# Nanobody substitutions at the surface of a LytR/AlgR family response regulator

The target, from a Cyclobacteriaceae LytR/AlgR family transcription factor: MPVPIYDILFLKADGLYTKVYTKTKTYVIRDILKDVLGDLPSSSFVRVHKSYLVNIKHINSFNSKELIIEDHTIPIRRGFYRELHQLTEIK

The starting binder, a 126-residue nanobody numbered sequentially along its chain: QVQLVESGGGLVQAGGSLRLSCAASGRTSSLYAMGWFRQAQGKEREFVATIYLFGGTTYYTNSVKGRFTISRDDATNTVYLQMNSLKPEDTAIYYCAAADFDSDDSDVEGGNFDYWGQGTQVTVSS

Computed backbone of the complex, before any changes:
């Protein structure tokens, strides 16, 4: 897929497929989320939930239960916001 | 399936040091946190320390802050607990635990981890 890494906002698991959300389009790939994570730069992408992998460069805000990327609300695993404070510069 | 194997326990004098190790093997790619718990004879299991595996965030129970350090080796999926200035009150069986994003019910802050080791005994004598 010739999608620039920066253009990827987040990825969502959908059964045996992964949806790749970008600024313009949503792509679907036949791969599961944990395997897709292995193909992405670990410095930019972090798994935050059973079903979600996010580009930390695009996180607008977060709290103890969810994060926001553009107009998307994404759930995070309980307690994981502590890690997000270390991985991001967001207060 | 994830397997956790602790090592490094033993008998030590008060004021001494021990380093515990926990090696994780199996399907470890979905693990997001590992931690240490301990259980003294006749007491409930209590939280000691947690490390989050991506950013390295650490969290400790108050009684061990400044004395114990949790750390990890990403290359080997091994987590360590360096225990310094040991006290008789630190005597317990120490358990390694791991939390997995693929589980629906893990709650690291509530102490609900998905995988547990068999434990290693630490005994601190006066």
């Amino acid at each position: 897929m010739p999608v620039p890494i920066y253009d990827i906002l987040f990825l969502k698991a959908d059964g045996l497929y992964t949806k790749v959300y970008t600024k313009t389009k949503t792509y679907v790939i036949r791969d599961i989320l944990k395997d897709v994570l292995g193909d992405l730069p670990s410095s930019s992408f972090v798994r935050v939930h059973k079903s979600y992998l996010v580009n930390i460069k695009h996180i607008n805000s977060f709290n103890s239960k969810e994060l926001i990327i553009e107009d998307h609300t994404i759930p995070i695993r309980r307690g994981f916001y502590r890690e997000l404070h270390q991985l991001t510069e967001i207060k | 399936q994830v397997q956790l194997v602790e090592s490094g326990g033993g008998l030590v004098q008060a004021g001494g040091s021990l380093r515990l190790s926990c090696a994780a093997s199996g399907r470890t790619s979905s693990l997001y946190a590992m931690g240490w718990f301990r259980q003294a004879q006749g007491k409930e299991r209590e939280f000691v320390a947690t490390i989050y595996l991506f950013g390295g965030t650490t969290y400790y129970t108050n009684s061990v802050k400044g004395r114990f350090t949790i750390s990890r080796d990403d290359a080997t999926n091994t987590v360590y607990l360096q225990m310094n200035s040991l006290k008789p009150e630190d005597t317990a069986i120490y358990y390694c635990a791991a939390a997995d994003f693929d589980s629906d019910d893990s709650d690291v802050e509530g102490g609900n981890f998905d995988y547990w080791g068999q434990g290693t005994q630490v005994t601190v004598s006066s």

The target site comprises a strand (V46 to H49) followed by K50, a loop (R77 to G79), and a helical stretch bearing F80, R82, E83, Q86 and L87, with K34 on another helix. The binder's CDR2 initially lies against the helical stretch, while CDR3 covers the strand and loop and pairs its acidic residues with target R47, K50, R78 and R82.

All structures and binding outcomes here are computed, and none is measured. Each round is compared with the parent, the best design up to that point.

## The helix, the strand and their margins

In round 1, were the binder to take on G55->L, the predicted result would be a loss of binding. Binder G55, in CDR2, hydrogen-bonds through its backbone to target E83. The leucine variant cannot be placed reliably on the target, so the cause is uncertain, although leucine permits fewer backbone conformations than glycine.

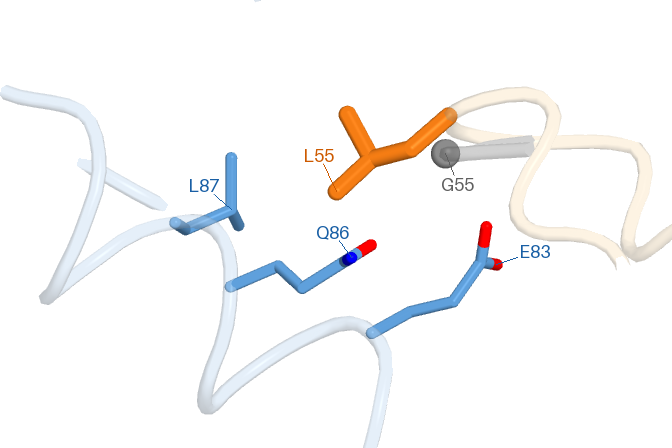
G55->L near target E83, Q86 and L87, with the old side chain in gray, the new one in orange and target residues in blue. The close-ups each come from a single predicted structure, whose polar contacts are dashed; only those that persist from model to model count as bonds in the text.

Round 2 makes F101->W, and predicted binding deteriorates relative to the parent. Binder F101, in CDR3, nestles among target R47, V48, H49, R77 and F80, with a backbone hydrogen bond to R77. No dependable complex emerges for tryptophan, whose larger ring system may crowd this space.

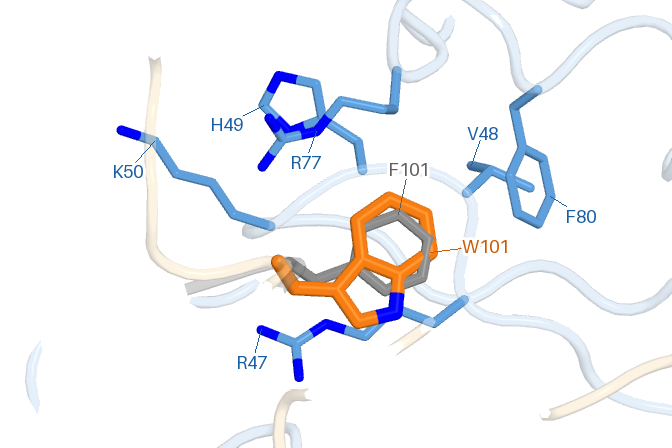
F101->W among target R47, V48, H49, R77 and F80.

With F101->Y in round 3, the binder is expected to bind less tightly. Tyrosine only adds a hydroxyl to the ring, yet the binding mode again becomes uncertain. The space between strand and loop may accommodate extra length or polarity poorly.

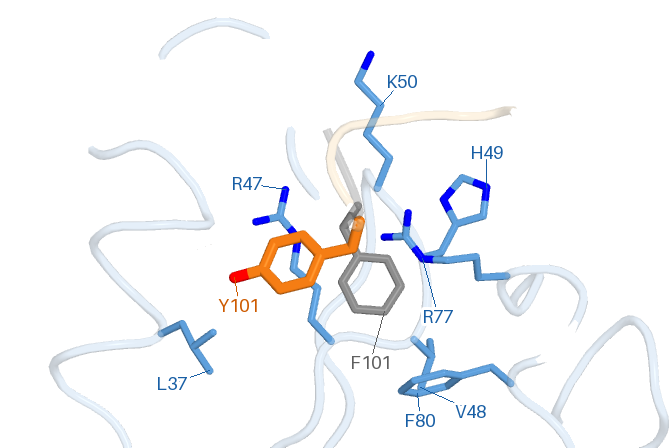
F101->Y with target L37, R47, V48, H49, R77 and F80.

The predicted effect of S30->D, in round 4, is weaker binding. Binder S30, in CDR1, only grazes target K34 and R47. An aspartate could in principle complement their positive charges, but the variant has no well-defined placement, and the contacts do not explain the loss.

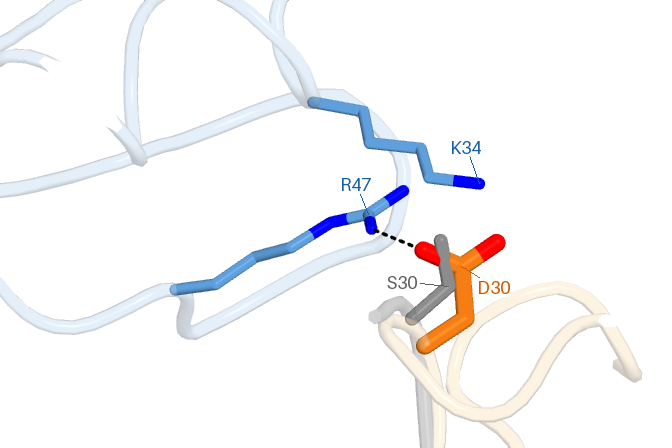
S30->D near target K34 and R47.

Were the binder to adopt F101->M in round 5, the modelled result would be improved binding. Methionine retains the phenylalanine's contacts with target R47, V48, H49, R77 and F80, along with the backbone bond to R77. Since the partners are unchanged, a slimmer, flexible hydrophobic chain presumably fits among them more comfortably than a ring. M101 is carried forward.

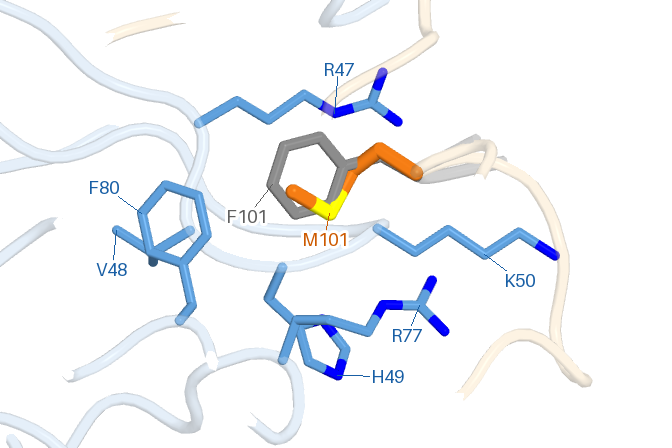
F101->M among target R47, V48, H49, R77 and F80.

## CDR2 and the helical face

Round 6 combines F54->L/G55->L, and computed binding falls below the parent's. Binder F54 rests against target S42, V46 and L87, and the backbones of both CDR2 residues bond to E83. The double variant lacks a trustworthy structure, and this round alone cannot apportion the loss.

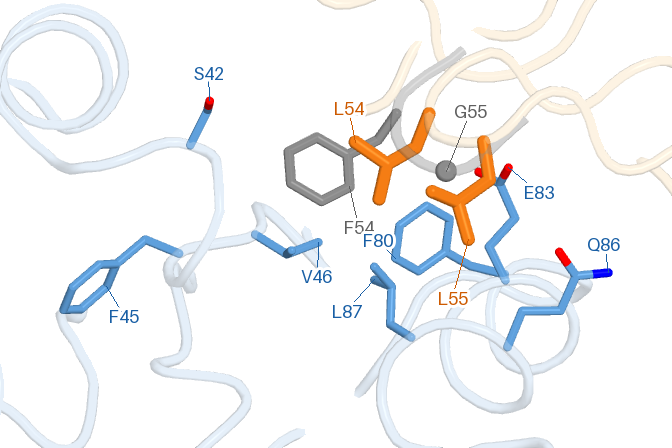
F54->L/G55->L with target S42, V46, F80, E83, Q86 and L87.

With Y52->M in round 7, the binder is expected to bind far less tightly. Binder Y52, in CDR2, lies across target G79, F80, R82 and E83 and hydrogen-bonds to the G79 backbone. The variant's position is unresolved, but methionine cannot reproduce that bond, on which this parent may depend.

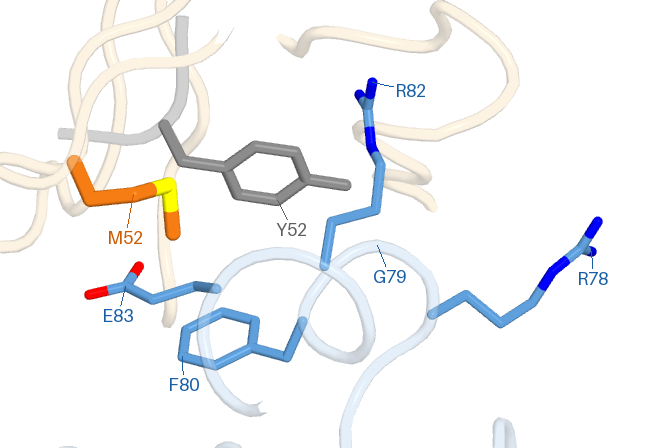
Y52->M beside target G79, F80, R82 and E83.

In round 8, with M101 now in place, the predicted effect of G55->L is much weaker binding. The glycine again supplies a backbone bond to target E83, and its replacement again leaves no credible binding mode. Methionine at 101 is evidently not enough to make leucine acceptable here.

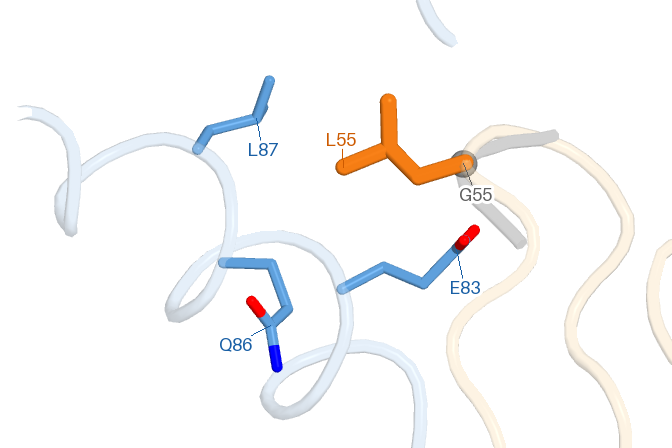
G55->L near target E83, Q86 and L87.

Were the binder to take on G55->L/F113->P in round 9, the predicted result would be an improvement in binding. L55 keeps the backbone bond to target E83 and adds side-chain contact with E83, Q86 and L87. Elsewhere, binder F54 gains contact with target F80, binder Y32 and Y52 lose it, and Y52 gives up its bond to G79.

Position 113, in CDR3, makes no consistent target contact as either residue. Nevertheless, comparison with round 8 shows that proline makes the difference when L55 is present, perhaps by reshaping or stiffening CDR3. Proline is not tested alone, and both substitutions enter the parent.

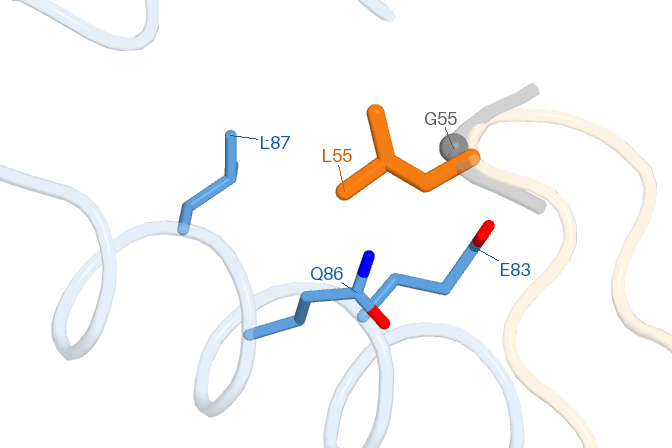
G55->L with target E83, Q86 and L87.

Round 10 returns to Y52->M, and predicted binding improves over the parent. Here the tyrosine touches target G79, R82 and E83 without a hydrogen bond. Methionine keeps G79 and E83 and exchanges R82 for the hydrophobic F80. Binder E109 also gains contact with target R78, while binder T57 loses a hydrogen bond to Q86. The contrast with round 7 suggests that tyrosine becomes replaceable once its bond to G79 is gone. M52 is retained.

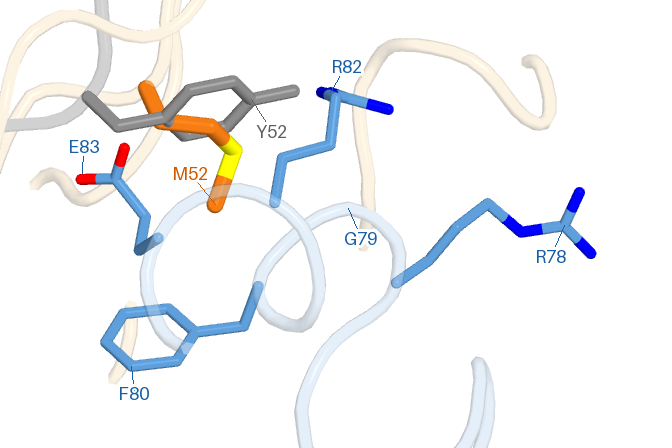
Y52->M beside target G79, F80, R82 and E83.

## Around target F80

With the reversion M101->F in round 11, the binder is expected to bind less tightly. In this parent, M101 touches target R47, V48, H49 and R77 but no longer F80. Phenylalanine keeps these contacts and reaches F80, and binder D100 gains a backbone bond to R77. The added contacts do not account for the decline, but the preference for methionine agrees with round 5, and M101 stays.

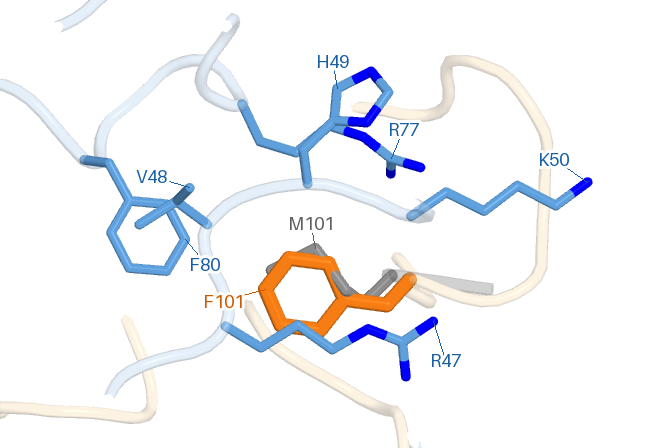
M101->F among target R47, V48, H49, R77 and F80.

The expected effect of F54->L, in round 12, is stronger binding. Binder F54 leans on target V46 and L87, whereas leucine meets F80 and restores a backbone bond to E83. The smaller side chain may let CDR2 settle better against the helix. L54 joins the parent, so the leucine pair disfavored in round 6 is now favored in the company of M52 and P113.

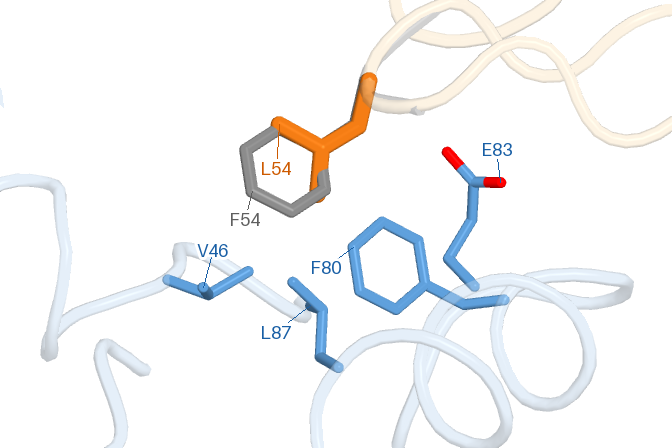
F54->L with target V46, F80, E83 and L87.

Were the binder to acquire Y32->W in round 13, the computed result would be a loss of binding. Binder Y32, in CDR1, lies against target R77, and tryptophan extends that contact to F80. Binder G56 gains a backbone bond to E83, T57 trades packing against Q86 for a hydrogen bond, and E109 loses contact with R78. The larger ring may disturb neighboring loops, although these mixed changes give no clear cause.

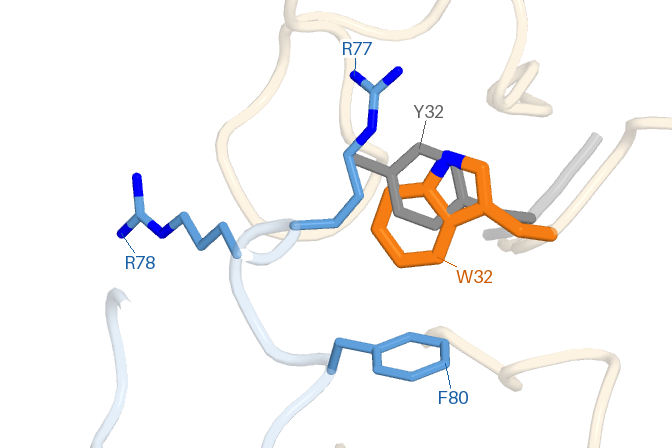
Y32->W beside target R77, R78 and F80.

Round 14 makes L54->V, and predicted binding deteriorates sharply. The parent's leucine touches target F80 and bonds to E83 through its backbone, while the valine variant cannot be positioned with any certainty. Shorter and branched next to the backbone, valine may fall short of F80 or strain the CDR2 turn.

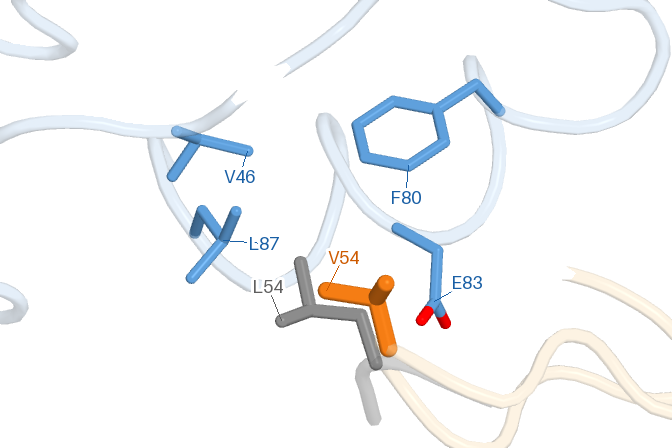
L54->V, laid onto the parent's pose, with target V46, F80, E83 and L87.

## The R77–G79 loop

With S106->G in round 15, the binder is expected to bind about as tightly as the parent. Both residues at this CDR3 position hydrogen-bond to target R77 through the binder backbone, so the serine side chain appears dispensable here. The parent keeps S106.

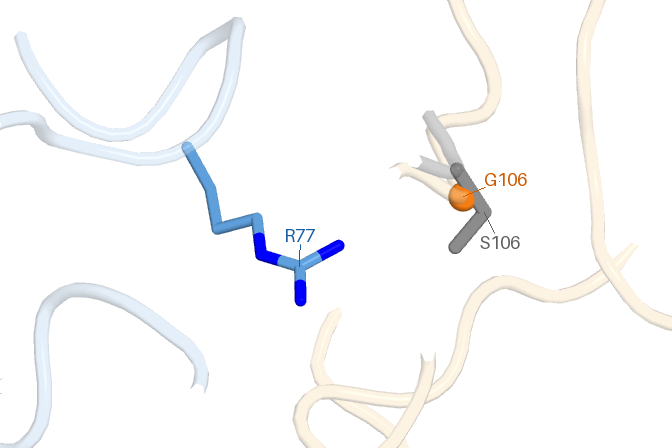
S106->G beside target R77.

The modelled effect of S106->W, in round 16, is much weaker binding. Tryptophan loses the backbone bond to target R77 and only brushes R78. Binder L54 loses both F80 and its bond to E83, and T57 loses contact with Q86. New contacts from binder Y32, G56 and Y59, to target F80, E83 and the G79 backbone respectively, do not compensate. Bulk at 106 appears to shift the wider interface.

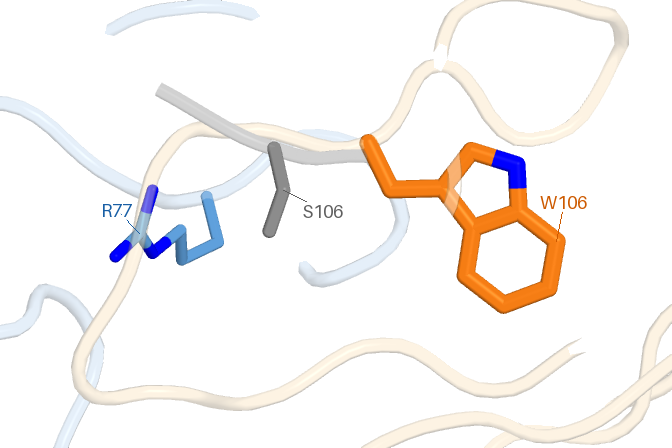
S106->W beside target R77.

Were the binder to take on M52->H in round 17, the predicted result would be a large loss of binding. Binder M52 fits against target G79, F80 and E83, whereas histidine yields no reliable arrangement. Its rigid, polar ring probably replaces the methionine's hydrophobic contact poorly.

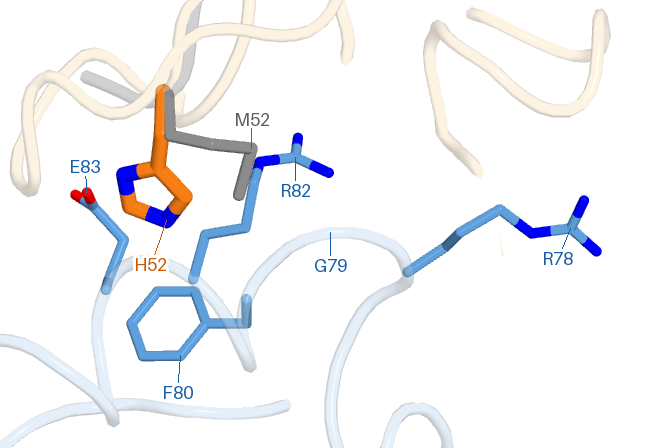
M52->H, laid onto the parent's pose, with target G79, F80, R82 and E83.

Round 18 makes D100->Q, and predicted binding declines relative to the parent. Both residues at this CDR3 position have only marginal contact with target R77, so direct interactions do not explain the result. The aspartate's charge may suit the basic surface nearby or help organize CDR3.

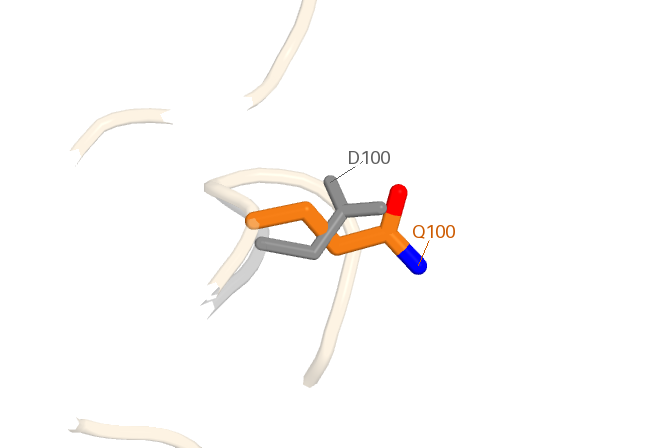
D100->Q in the binder, with no target residue close enough to be drawn.

## The interface as a whole

The best design, from round 12, carries Y52->M/F54->L/G55->L/F101->M/F113->P. It is predicted to bind far better than the starting nanobody, with a confidently modelled interface.

Its sequence: QVQLVESGGGLVQAGGSLRLSCAASGRTSSLYAMGWFRQAQGKEREFVATIMLLLGTTYYTNSVKGRFTISRDDATNTVYLQMNSLKPEDTAIYYCAAADMDSDDSDVEGGNPDYWGQGTQVTVSS

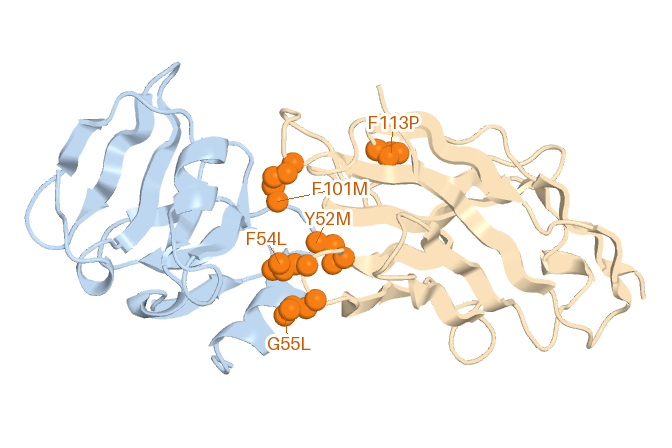
The whole final complex, with the target in pale blue, the binder in pale orange and side chains that differ from the start as orange spheres.

Against this target, the predictions favor nonaromatic hydrophobic side chains at the center of the interface. Binder M101 lies between the target's R47–H49 strand and R77, M52 and L54 meet F80, and L55 covers E83, Q86 and L87. These CDR2 choices depend on context and are favored only in designs that also carry P113.

Polar contacts surround this center. The backbones of binder residues 54, 55 and 57 bond to target E83, and those of 101, 103 and 106 to R77. Acidic CDR3 residues complement the basic rim, with binder D102 pairing with target K34 and R47, D104 with K50, and E109 with R82, although none of these is tested by substitution.

The predictions also favor keeping binder S30, Y32 and D100, and a small residue at 106. They disfavor aromatic rings at 101, tryptophan at 32 or 106, histidine at 52, valine at 54, and leucine at 55 without the accompanying proline.